Mutating an antibody Fv against ribosomal protein L18e

The target was the archaeal 50S ribosomal protein L18e: MEKMKHGPENIQTLKLVTKLNKKKGLWRRVSEILCASRRRRPEMNVGRLARVTKAGDIAVLPGKLLSGGEIGHAVTIGCMGASAAAKKKVEAAKGKVVALAVLFEKHADGKGVRLLK

The starting Fv, with its heavy chain (HC) and light chain (LC) each numbered sequentially, was: VH: DVQLQESGPSLVKPSQTLSLTCSVTGDSITSDNWSWIRKFPGNRLEYMGYVSISGRATYNPSLKSRISITRDTSKNQYYLDLNSVTTEDTATYYCANDEGEYWGQGTLVTVSA VL: DIVLTQSPATLSVTPGNSVSLSCRASQSVGANLHWYQQKSHESPRLLIKFVSRRASGIPSRFSGSGSGTDFTLSINSVETEDFGMYFCQQVKSSNWTFGGGTKLEIK

Here is the predicted structure of the unmutated complex.
Amino acid sequence: MEKMKHGPENIQTLKLVTKLNKKKGLWRRVSEILCASRRRRPEMNVGRLARVTKAGDIAVLPGKLLSGGEIGHAVTIGCMGASAAAKKKVEAAKGKVVALAVLFEKHADGKGVRLLK
Amino acid sequence: DVQLQESGPSLVKPSQTLSLTCSVTGDSITSDNWSWIRKFPGNRLEYMGYVSISGRATYNPSLKSRISITRDTSKNQYYLDLNSVTTEDTATYYCANDEGEYWGQGTLVTVSA
Amino acid sequence: DIVLTQSPATLSVTPGNSVSLSCRASQSVGANLHWYQQKSHESPRLLIKFVSRRASGIPSRFSGSGSGTDFTLSINSVETEDFGMYFCQQVKSSNWTFGGGTKLEIK
Repeated sequence: MEKMKHGPENIQTLKLVTKLNKKKGLWRRVSEILCASRRRRPEMNVGRLARVTKAGDIAVLPGKLLSGGEIGHAVTIGCMGASAAAKKKVEAAKGKVVALAVLFEKHADGKGVRLLK
Repeated sequence: DVQLQESGPSLVKPSQTLSLTCSVTGDSITSDNWSWIRKFPGNRLEYMGYVSISGRATYNPSLKSRISITRDTSKNQYYLDLNSVTTEDTATYYCANDEGEYWGQGTLVTVSA
Repeated sequence: DIVLTQSPATLSVTPGNSVSLSCRASQSVGANLHWYQQKSHESPRLLIKFVSRRASGIPSRFSGSGSGTDFTLSINSVETEDFGMYFCQQVKSSNWTFGGGTKLEIK
């Protein structure tokens, strides 16, 4: 397991990273992104989320979902955080914004989950 | 296993408020969006609305002036309130998660004088 | 509002034969279309989500196809347990309209 390299981290993030790092494939790569710099974690606007996903996709963003743009199809996205406006836009399209830990619990094998950025 | 159970009155008088409860077990209601759907006599289905993971409700525009969907996360329940009912609101009411993977068994509500 | 028109209203079939059920939308819904089965005295059961993705536990004899405004549910080698109502649902707009249903019955 790679060490956390930058800045203080809350205990819930460290617990999540420990669980993810025990996996192979997608969740291992998510763990590696979270272990790097918090400043290097991806950020993605809803508009880009719409462009890179299809209706019914399940995606993980190991960073923050931002509210720019629009989305017109349902996506389930697990992320480290999302603005209130981003959550509203995703939910208006019958999508779901969940915490990474919740997405991991429901999709621990990583099958059918897309890693974003 | 996720299970949903509707409860509430089976008979409601016109002009009253129809109030139903959906009890969810096997998952937290904060982990999904939760819906109400009804089936009229003659097998027509109508999607009424849902409450989101964030607690926001979204309604079918045809019902927007009369409908409220709320939840109580401590009881793991969500609710339907439909105001000013008429006999045209007689239907079997279902609760379901948003994608339709889990459904309650349905409860028939008759609106009659 | 997006209107979904299902045809035929009733389809009579002998078990073992294959059938196709049609759903036409009044305007494009892209891939935002689901199919449900409802047998007598049961709740609806999700069969196909997003046009062609079978829901968990659904037999491979069920398949979906189409795009935009024209969608088809296919049942290969119908079994006696398949008789009942079939509904399409669009999930593009906020009213999430259902079709009027197709009744699949024994011939």

All structures and binding outcomes here came from prediction, and none was measured.

The first step was HC D32Y + HC S54Q + LC Q89D. HC D32 had formed a salt bridge with target K96, HC S54 had hydrogen-bonded to target E91, and LC Q89 had no steady contact. The predicted verdict was greatly reduced binding, so the starting design remained the parent. The variant could not be placed reliably on the target, and no single mutation could be blamed.

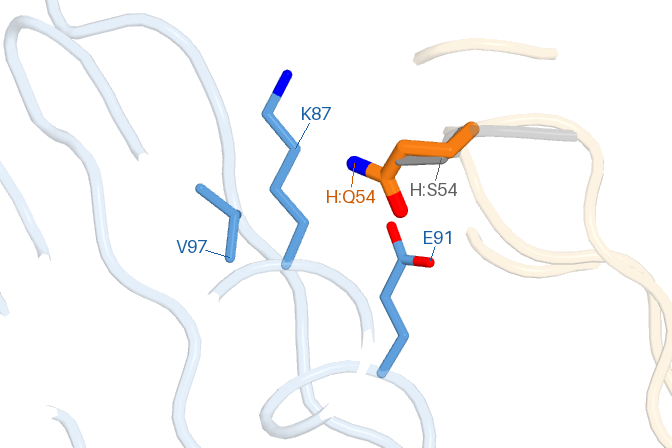
HC S54Q is overlaid on the parent's pose near target K87, E91 and V97, with the old side chain gray, the new one orange and target residues blue. These views use one predicted model apiece and draw its polar contacts as dashes; the discussion ignores those that don't recur across predictions.

Next came HC S52T in CDR-H2, where serine had hydrogen-bonded to and rested against helical target residue E91. In predicted binding this was an improvement, and it became the parent. Threonine kept those contacts, and HC Y47 gained a hydrogen bond to target K94. The added methyl may have steadied the loop while preserving the hydroxyl.

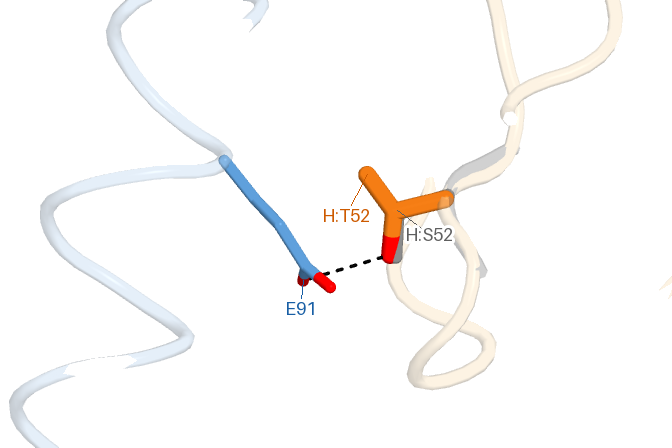
HC S52T is shown with target E91.

HC D27H replaced a CDR-H1 aspartate that paired with target K106. The model made this an equivalent binder, and the parent stayed. Histidine made no lasting contact, but new salt bridges, HC E101 to target K106 and HC D98 to target K96, perhaps compensated.

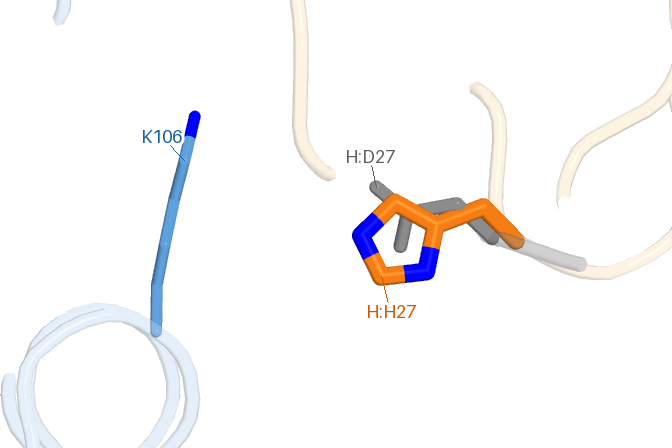
HC D27H is shown with target K106.

HC D98Q changed a CDR-H3 residue that had formed a salt bridge with K94, in a target loop. The computed outcome was a gain in binding, and the mutation was kept. Glutamine only grazed K94, whose hydrogen bond with HC Y47 gave way to one with the LC S94 backbone. These contacts did not readily explain the gain.

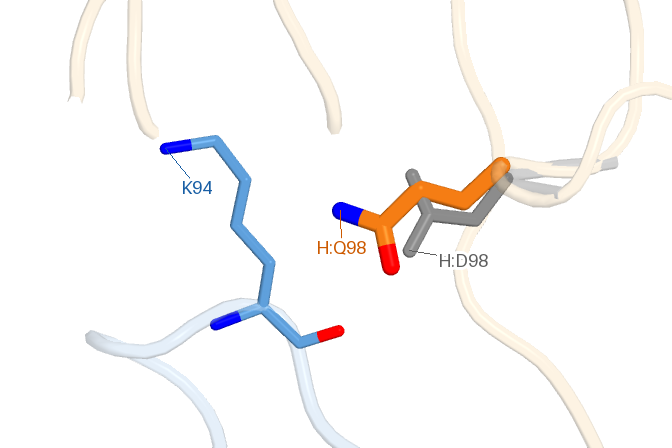
HC D98Q is shown with target K94.

HC S31G removed a CDR-H1 side chain that brushed target V98 and K106. The variant was expected to bind about as tightly as the parent and was set aside. Glycine made no steady contact, and HC D27 lost its salt bridge to target K106. Both the serine and that bridge apparently contributed little.

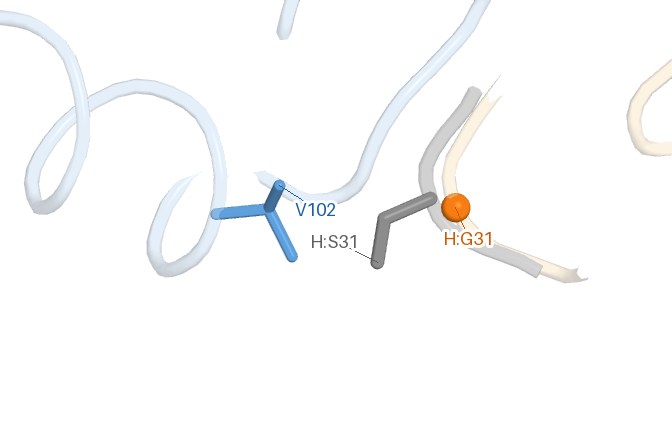
HC S31G is shown with target V102.

HC S54R altered the CDR-H2 serine that held target E91 through its backbone and side chain. The variant was predicted to bind far less strongly and was dropped. No reliable pose emerged. Although arginine can pair with glutamate, it probably lacked room here, and target K87 and K88 may have repelled it. Crowding would also fit the earlier variant containing HC S54Q.

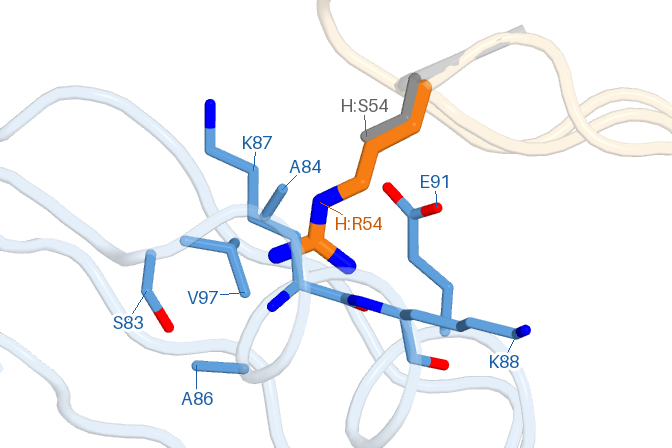
HC S54R is overlaid on the parent's pose near target residues including K87, K88 and E91.

HC R56I replaced a CDR-H2 arginine that lay against target K88 and formed a salt bridge with target E91. The computed verdict was unchanged binding, and the parent stood. Isoleucine still met K88, but the bridge vanished, as did contacts from HC Y50 and I53. The charge seemed dispensable.

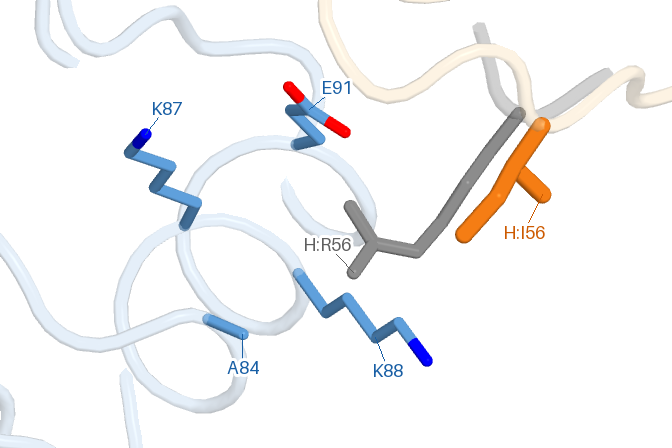
HC R56I is shown with target A84, K87, K88 and E91.

LC F50L changed the CDR-L2 ring that covered target A55 and G56. Predicted binding fell below the parent's, so phenylalanine stayed. Leucine reached only G56. Such small residues leave the backbone exposed, and a flat ring probably covered it better.

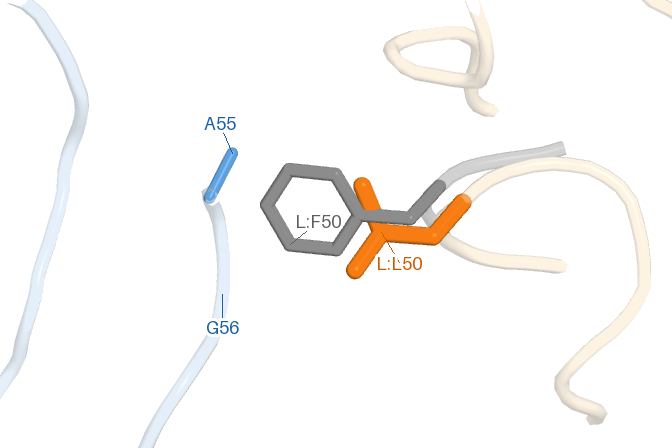
LC F50L is shown with target A55 and G56.

LC W96E replaced a CDR-L3 tryptophan that leaned on target K94. The model made this a superior binder, and it became the parent. Glutamate kept the packing and added a salt bridge, while the backbones of LC V91 and S93 took over hydrogen bonding to K94 from LC S94. An acid likely suited the enclosed lysine by offsetting its charge.

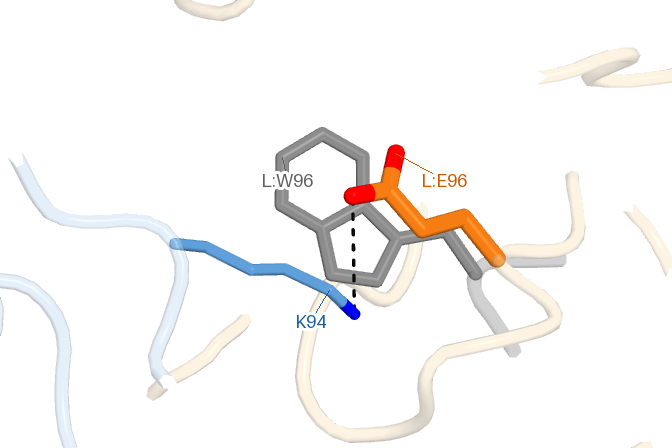
LC W96E is shown with target K94.

The next step was HC S31T + HC I53V. The serine had grazed target V98 and V102, and the CDR-H2 isoleucine lightly touched target E91 and K96 through V98. The predicted outcome was a gain in binding, and both were carried forward. Threonine packed against target V102 and hydrogen-bonded to K106, while valine remained marginal. Target K96 gained packing from HC D32 but lost a salt bridge with HC E99. Threonine's methyl and hydroxyl offered a plausible explanation, though neither mutation was tested alone.

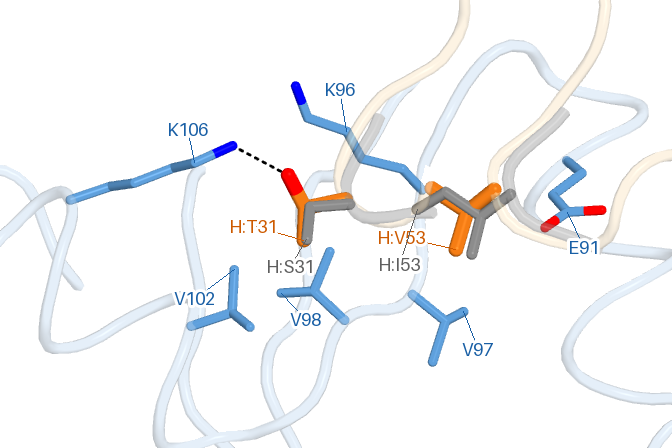
HC S31T + HC I53V is shown with target E91, K96, V97, V98, V102 and K106.

Then came HC T52S + HC E99W + LC N32Q. HC T52 had held target E91, HC E99 in CDR-H3 had skimmed target T76 and K96, and LC N32 in CDR-L1 had brushed target A55. The variant was expected to bind more weakly and was discarded. Serine retained E91, tryptophan lay on K96, and glutamine met target A55, H73 and the A74 backbone. LC K92 gained a hydrogen bond to the target G72 backbone, but LC V91 lost its bond to target K94. Undoing the earlier favorable threonine was a possible cause.

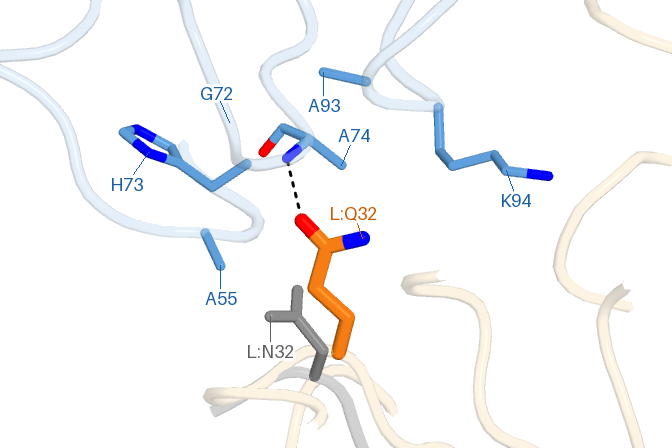
LC N32Q is shown with target A55, G72, H73, A74, A93 and K94.

LC N32Q was then tried alone, again replacing the asparagine that brushed target A55. It appeared in the model to bind about as strongly as the parent and was not kept. Glutamine packed against target A55 and H73, so added contact did not guarantee a predicted gain.

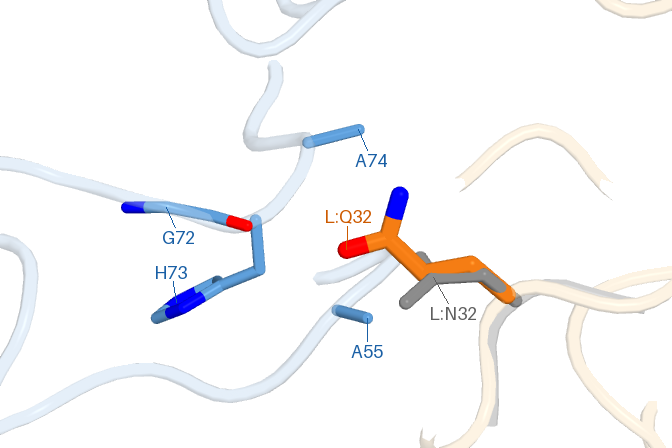
LC N32Q is shown with target A55, G72, H73 and A74.

LC E96D shortened the acid resting against target K94. The predicted verdict was unchanged binding, and glutamate stayed. Aspartate formed a salt bridge with K94, while HC D32 stopped packing on target K96. Charge probably mattered more here than length.

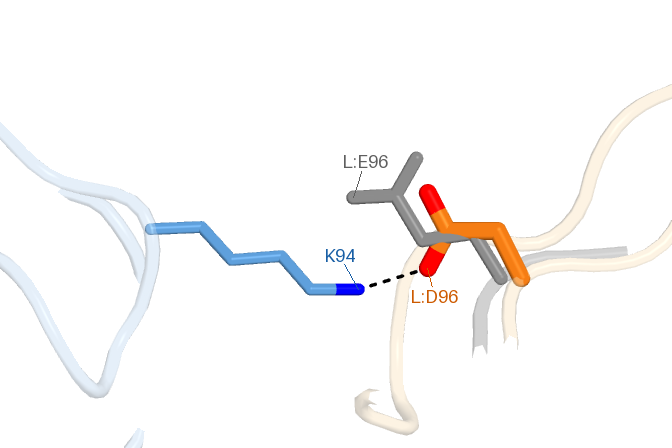
LC E96D is shown with target K94.

HC E99W + LC N32Q + LC V91L followed. HC E99 had skimmed target T76 and K96, LC N32 had brushed target A55, and the LC V91 backbone in CDR-L3 had hydrogen-bonded to target K94. Computed binding improved on the parent's, and all three were kept. Tryptophan now covered target G56, A74 and V75 and hydrogen-bonded to the K94 backbone. Glutamine met target H73 and bonded to the backbones of A74 and A93, while leucine preserved the bond to K94. LC K92 gained a bond to the target G72 backbone, and LC R53 lost one to target G56. Tryptophan's fit over small residues may have helped, but it had sat differently with HC S52 and LC V91, so the credit belonged to the combination.

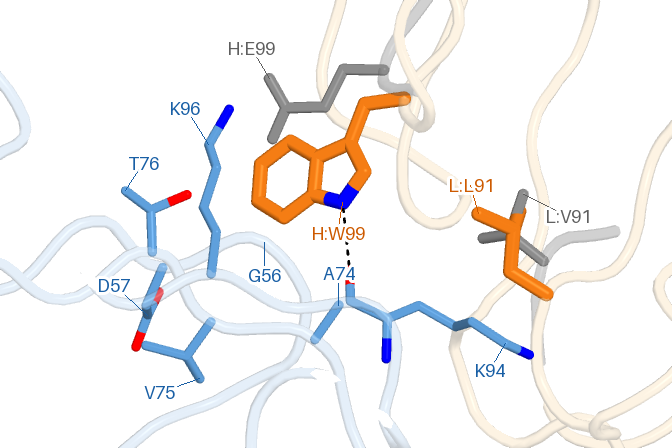
HC E99W and LC V91L are shown with target residues including G56, A74, V75 and K94.

HC R56T replaced the arginine that contacted target K88, E91 and the A84 backbone. The model made this an equivalent binder, and arginine stayed. Threonine had no steady contact, which suggested, as isoleucine had, that this position contributed little overall.

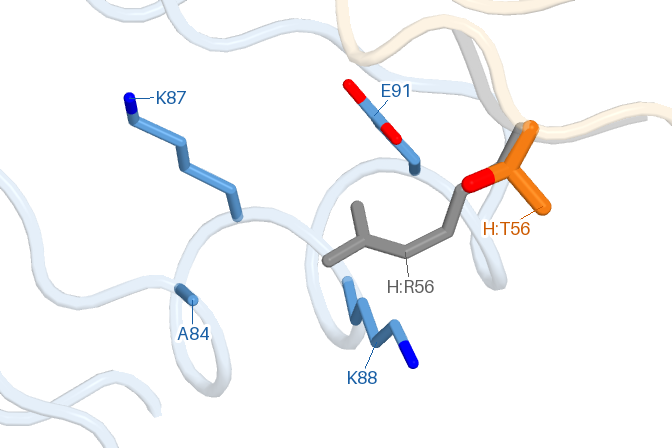
HC R56T is shown with target A84, K87, K88 and E91.

The best design, predicted to bind far better than the start and with a confidently modelled interface, carried HC S31T + S52T + I53V + D98Q + E99W and LC N32Q + V91L + W96E: VH: DVQLQESGPSLVKPSQTLSLTCSVTGDSITTDNWSWIRKFPGNRLEYMGYVTVSGRATYNPSLKSRISITRDTSKNQYYLDLNSVTTEDTATYYCANQWGEYWGQGTLVTVSA VL: DIVLTQSPATLSVTPGNSVSLSCRASQSVGAQLHWYQQKSHESPRLLIKFVSRRASGIPSRFSGSGSGTDFTLSINSVETEDFGMYFCQQLKSSNETFGGGTKLEIK

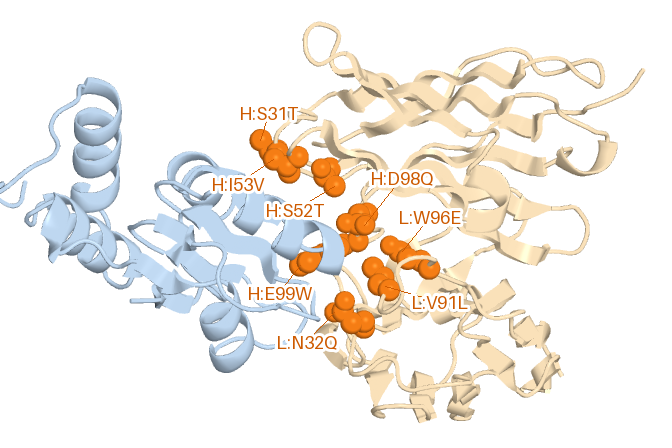
The final complex is shown with the target pale blue, the binder pale orange and the mutated side chains as orange spheres.

The predictions favored a binder built around target K94 and E91. K94 was best met by an acid at LC 96, backbone hydrogen bonds from CDR-L3, and glutamine rather than aspartate at HC 98. E91 suited small hydroxyl side chains, threonine at HC 52 and serine at HC 54. The target patch around A55, G56 and A74 favored an aromatic ring at LC 50. Tryptophan at HC 99, glutamine at LC 32, leucine at LC 91, threonine at HC 31 and valine at HC 53 were supported only in combinations, while HC 27 and HC 56 tolerated losing their salt bridges. The changes to avoid were a long, charged side chain at HC 54, leucine in place of the LC 50 ring, and probably a return to serine at HC 52.